Interviewer: The target is a Rieske domain-containing protein from Chloroflexota: MVDSPKSSSSNYKEVKLGSTNIFTSLPCLISIDQENYFLVQNQSGRYSLLSDVCPHMWGTIIIRDDCFLCPDHGWRFDLSKGICINGPRSQMYNIDVINRNGILFAQFQYQ

The starting binder is this nanobody: QVQLQESGGGLVQPGGSLRLSCAASGSSIRSMDMGWYRQDPGKGRELVALITTDGILIYAGSVKGRFTISRDNAKNTVYLEMSSLKPEDTAVYYCNAEKYLSDDESEQFWGQGTQVTVSS

Designer: All structures and binding changes here come from a model's assessment of each variant's interface, not from measurement.

Interviewer: How does Y59N+E98D+Y100F+D104A fare?

Designer: Binder Tyr59 shares a backbone hydrogen bond with target Leu29, and binder Tyr100 rests against target Lys16; Glu98 and Asp104 make no steady target contact. The predicted effect is negative, so the parent sequence stays. The model cannot place this variant reliably, which leaves the cause open.

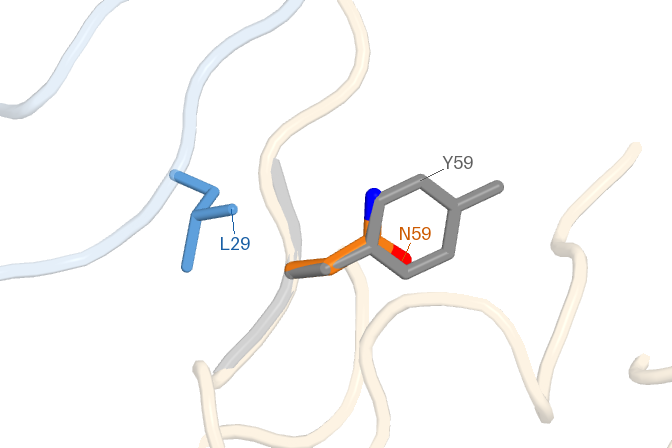
Y59N near target Leu29, overlaid on the parent's pose, with the old side chain gray, the new one orange and the target blue. Here and below, any dashes link polar atoms that lie close in one sampled model; only those that persist from model to model count as bonds in the text.

Interviewer: What about M34I+D104T?

Designer: Neither Met34 in CDR1 nor Asp104 in CDR3 steadily touches the target. The pair is computed to be favorable, and this design becomes the parent sequence. The new residues also lack steady contacts, but binder Leu47 gains a backbone hydrogen bond to target Thr24, and binder Leu50 meets target Ile22. The benefit may be indirect.

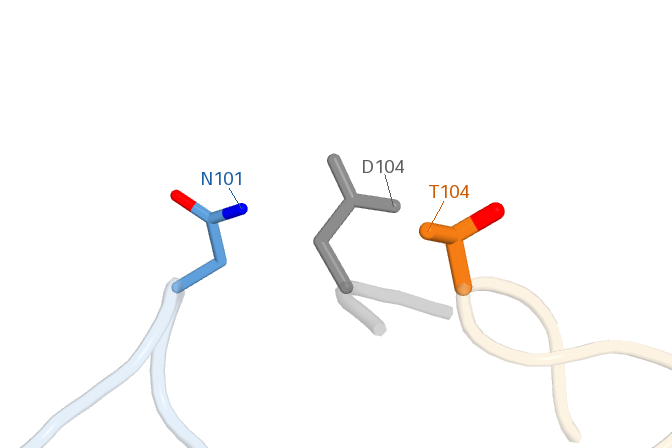
D104T beside target Asn101.

Interviewer: And I56Q+Y59W?

Designer: In CDR2, Ile56 lies against target Val15 and Ile32, and Tyr59 against target Leu29. This is a far poorer predicted binder and is dropped. The pose shifts: Gln56 keeps only target Ile32, while Trp59 retains its backbone bond but leans on target Ser31. A polar amide probably suits that hydrophobic patch badly, though tryptophan's bulk could also matter.

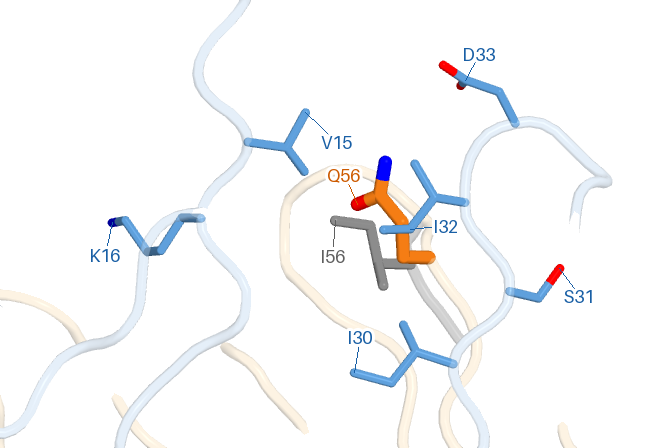
I56Q among target Val15, Ile30, Ser31 and Ile32.

Interviewer: What does Y100W do?

Designer: Tyr100 in CDR3 touches target Lys16. The replacement is predicted to stabilize the complex and is carried forward. Trp100 reaches both Lys16 and Ile103 on the target, so its larger ring plausibly covers more nonpolar surface. Binder Tyr37 also meets target Ile22, while the recently gained contacts of binder Leu47 and Leu50 are lost.

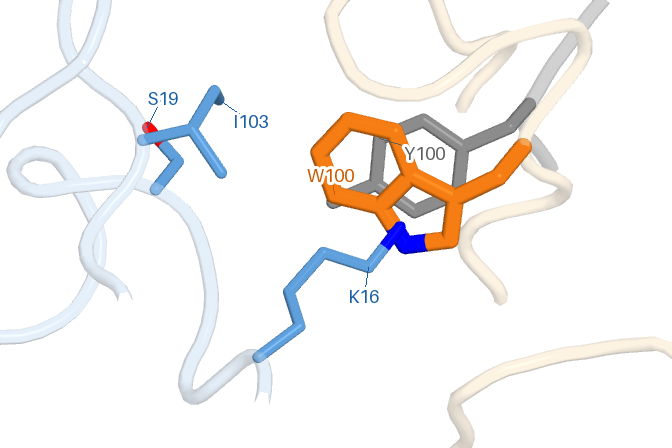
Y100W with target Lys16, Ser19 and Ile103.

Interviewer: How about D103E?

Designer: Binder Asp103 only grazes target Lys16, Ile103 and Phe105. Predicted binding is essentially unchanged, so the parent sequence stays. Glu103 forms a salt bridge with target Arg100, makes a backbone hydrogen bond to Lys16 and touches Phe105. It also approaches the target's negatively charged Glu14, which may offset those gains.

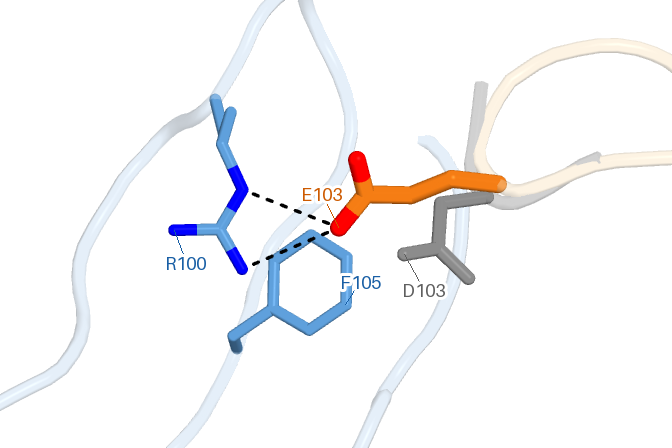
D103E with target Arg100 and Phe105.

Interviewer: What happens with S31N+T53S+I56V+D103E?

Designer: Binder Ser31 and Thr53 have no steady contacts, Ile56 touches target Val15 and Ile32, and Asp103 skims the target surface. This is a better predicted binder, and all four replacements enter the parent sequence. Asn31 and Ser53 still lack steady target contacts, and Val56 keeps only target Ile32. Binder Glu103 pairs with target Arg100 and touches Phe105, while binder Thr104 gains target Asn101. CDR3 may sit better, but no single replacement can take the credit.

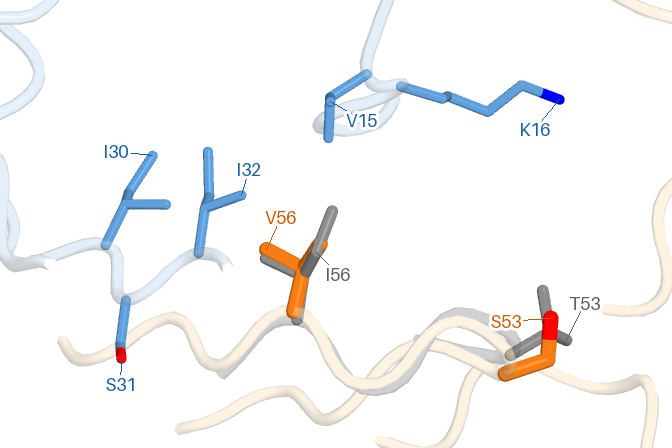
I56V and T53S, with target Val15, Ser31 and Ile32.

Interviewer: And L57N+S102D?

Designer: Binder Leu57 lies against target Ser31, their backbones hydrogen-bonded, and binder Ser102 brushes target Lys16. The pair is computed to be strongly unfavorable and is discarded. No dependable pose emerges, so contacts cannot explain the loss.

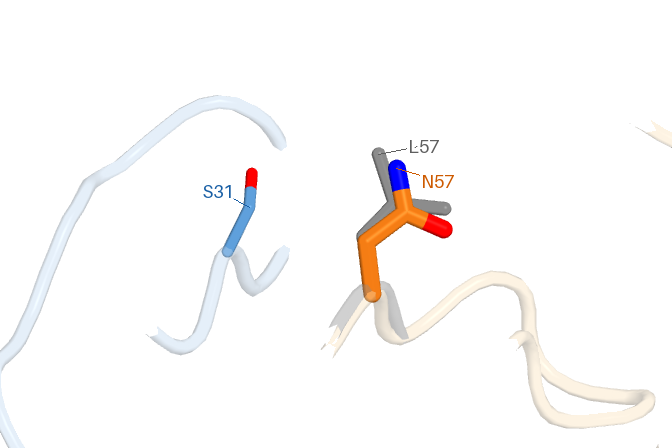
L57N near target Ser31, overlaid on the parent's pose.

Interviewer: What about V56T?

Designer: Binder Val56 sits against target Ile32. The replacement is predicted to destabilize the complex greatly, so valine stays. Thr56 hydrogen-bonds to target Lys13 and touches Val15, and CDR2 slides two residues along the target strand: binder Leu57 now pairs with target Asp33, and binder Tyr59 with target Ser31. Threonine is close to valine in size, so its hydroxyl is the likely cause, preferring a polar partner to the hydrophobic site.

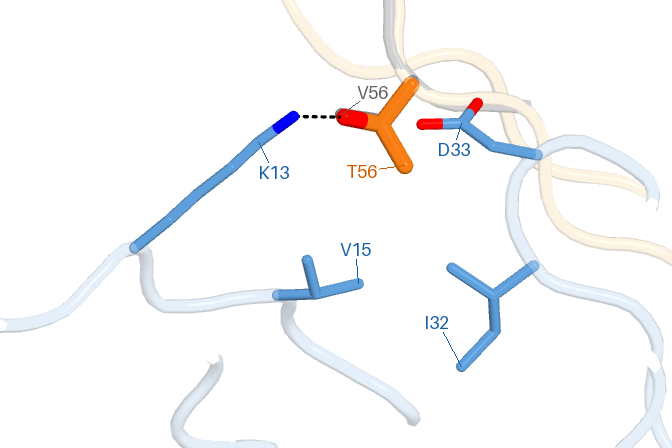
V56T with target Lys13, Val15, Ile32 and Asp33, the old binder overlaid on the new pose.

Interviewer: How does V56I+L57N+E103D+T104S do?

Designer: Binder Val56 and Leu57 contact target Ile32 and Ser31, respectively. In CDR3, Glu103 engages target Arg100 and Phe105, and Thr104 target Asn101 and Ile103. The predicted effect is strongly negative, and nothing is kept. CDR2 slips again, with Asn57 bonding to target Asp33, and the salt bridge disappears. L57N is a suspect because both designs containing it fare badly, but neither isolates it.

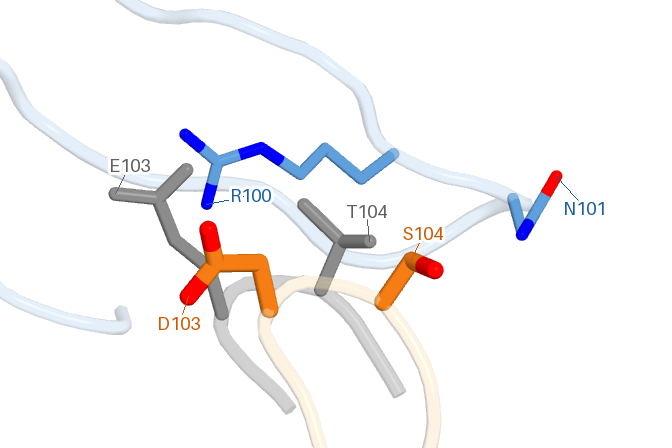
E103D and T104S with target Arg100 and Asn101, the old binder overlaid on the new pose.

Interviewer: What of G55S+L57Q?

Designer: Binder Gly55 only skims target Ser31, the backbone partner of binder Leu57. The design is a poorer predicted binder and is set aside. Both positions keep their contacts, but binder Tyr37 loses target Ile22, and binder Thr104 loses target Ile103. The local contacts do not explain this result.

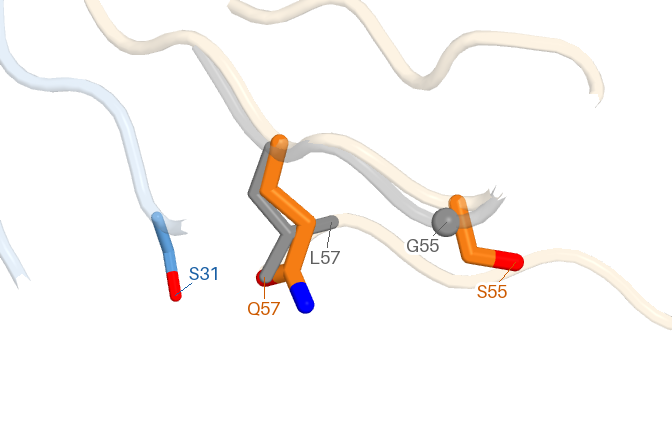
L57Q and G55S beside target Ser31.

Interviewer: And L50M+L57I+Y59H+S102L?

Designer: Binder Leu50 lightly touches target Leu17 and Ile22, as binder Ser102 does target Lys16. Leu57 and Tyr59 lie along target Ser31 and Leu29. The combination is computed to be unfavorable, leaving the parent sequence in place. Met50 settles against target Ile22, and Leu102 remains marginal. Ile57 and His59 keep their backbone bonds but lose their packing, suggesting that side-chain fit along this strand matters too.

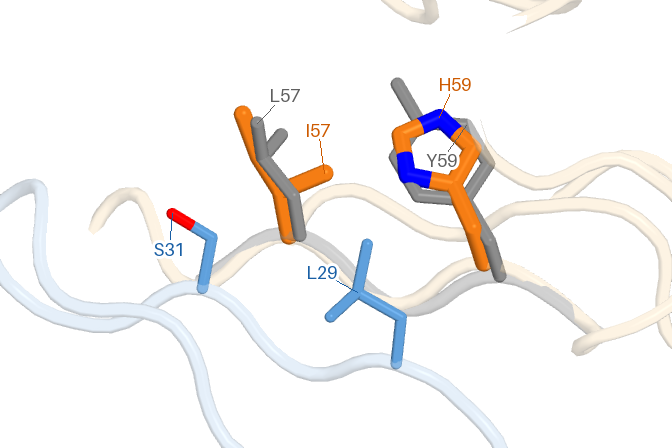
L57I and Y59H with target Leu29 and Ser31.

Interviewer: What does E103D do alone?

Designer: Binder Glu103 pairs with target Arg100 and touches Phe105, close to Glu14. The predicted effect is neutral, and glutamate stays. Asp103 keeps the salt bridge and the Phe105 contact, adding a backbone hydrogen bond to target Lys16. Either acid seems able to serve here.

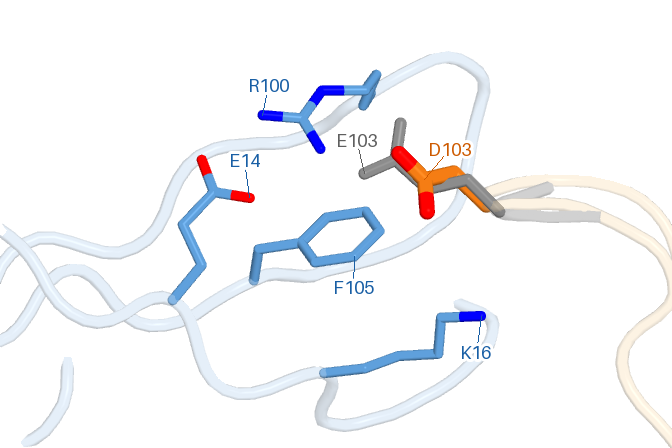
E103D among target Glu14, Lys16, Arg100 and Phe105.

Interviewer: How about L50N+L57M+I58T+E103D?

Designer: Binder Ile58 nestles against target Phe23 and Ile30. Leu50 grazes target Leu17 and Ile22, Leu57 pairs with target Ser31, and Glu103 with target Arg100. These replacements are predicted to destabilize the complex and are not kept. Asn50 touches target Ile22, Met57 preserves leucine's contacts, and Thr58 adds target Cys28. Binder Asp103 loses its salt bridge, and target Lys16 trades binder Trp100 for a salt bridge with binder Asp33. Polar groups against hydrophobic surface may be costly, as may the looser CDR3.

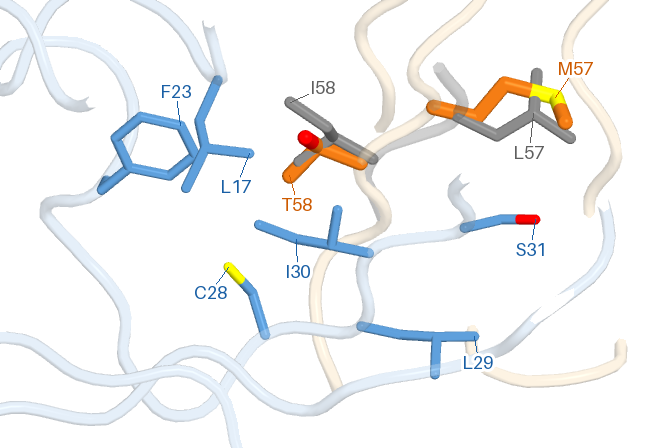
I58T and L57M with target Phe23, Cys28, Ile30 and Ser31.

Interviewer: And T104L?

Designer: Binder Thr104 touches target Asn101 and Ile103. Computed binding is about the same, so threonine remains. Leu104 additionally reaches target Arg100 and Phe105, but binder Glu103 loses its packing against that arginine. One contact may simply substitute for another.

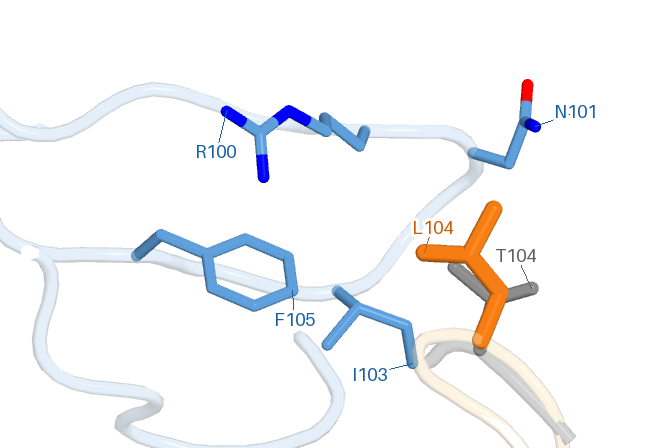
T104L with target Arg100, Asn101, Ile103 and Phe105.

Interviewer: What does L50M do by itself?

Designer: Binder Leu50 makes only glancing contact with target Leu17 and Ile22. The replacement is computed to be neutral and is not adopted. Met50 rests more fully on target Ile22, to no evident benefit. This suggests that the earlier loss with L50M involves the replacements accompanying it.

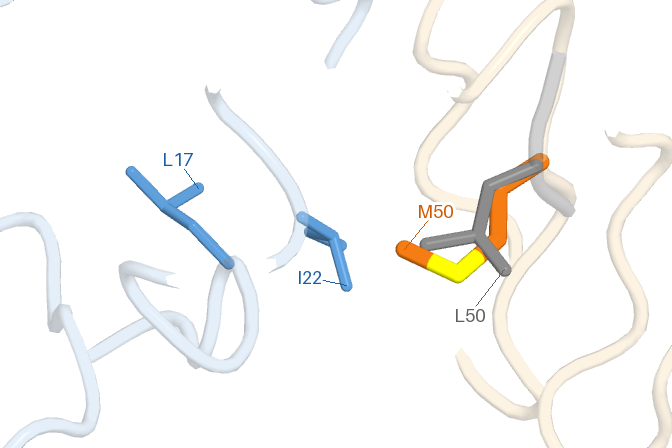
L50M near target Leu17 and Ile22.

Interviewer: What about V56I+S102T?

Designer: Binder Val56 contacts target Ile32, and binder Ser102 brushes target Lys16. The design is a comparable predicted binder, so the parent sequence holds. Ile56 regains target Val15, while Thr102 stays peripheral. Position 56 apparently accepts either branched hydrophobic residue.

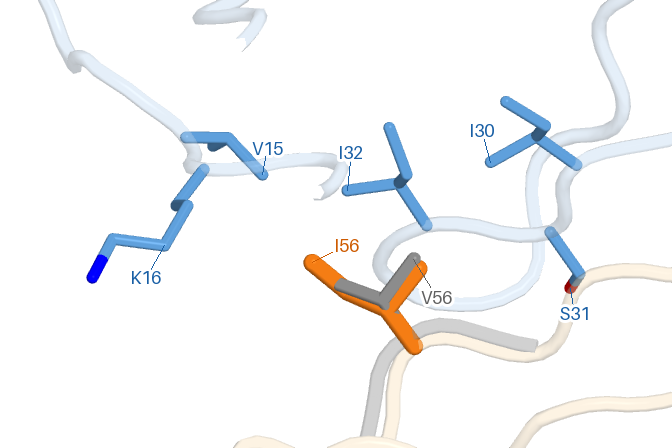
V56I among target Val15, Ile30, Ser31 and Ile32.

Interviewer: Which design is best overall?

Designer: The one carrying S31N+M34I+T53S+I56V+Y100W+D103E+D104T, a far better predicted binder than the start, with a confidently modelled interface: QVQLQESGGGLVQPGGSLRLSCAASGSSIRNMDIGWYRQDPGKGRELVALITSDGVLIYAGSVKGRFTISRDNAKNTVYLEMSSLKPEDTAVYYCNAEKWLSETESEQFWGQGTQVTVSS

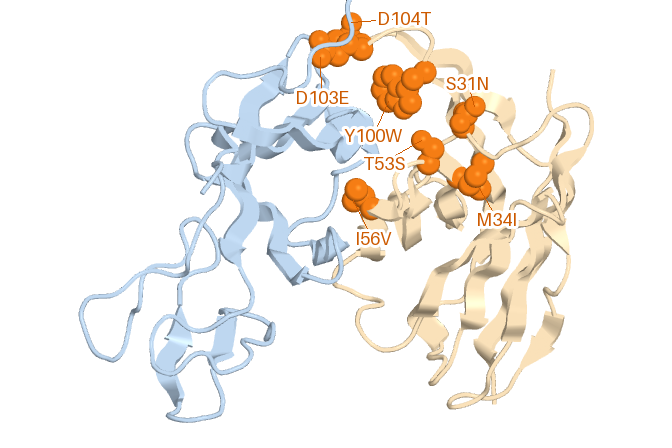
The final complex, with the target pale blue, the binder pale orange and side chains that differ from the start as orange spheres.

Interviewer: What does this target want from a binder?

Designer: The predictions favor a CDR2 that runs along the target's strand, with binder Leu57 and Tyr59 bonding backbone to backbone with target Ser31 and Leu29 and packing against them. Hydrophobic side chains accompany that pairing: valine or isoleucine at 56 against target Ile32, and isoleucine at 58 against target Phe23 and Ile30. Framework Tyr37 and Leu47 cover target Ile22.

In CDR3, they favor tryptophan at 100, spanning target Lys16 and Ile103. Either acid at binder position 103 can pair with target Arg100, and threonine or leucine fits at 104.

They argue against polar replacements at binder positions 56 to 58 and against replacing Tyr59, although only V56T is isolated among those changes. Designs that slide CDR2 along the strand are among the poorest predicted binders, and extra contacts alone, as at binder positions 50 and 104, bring no predicted gain.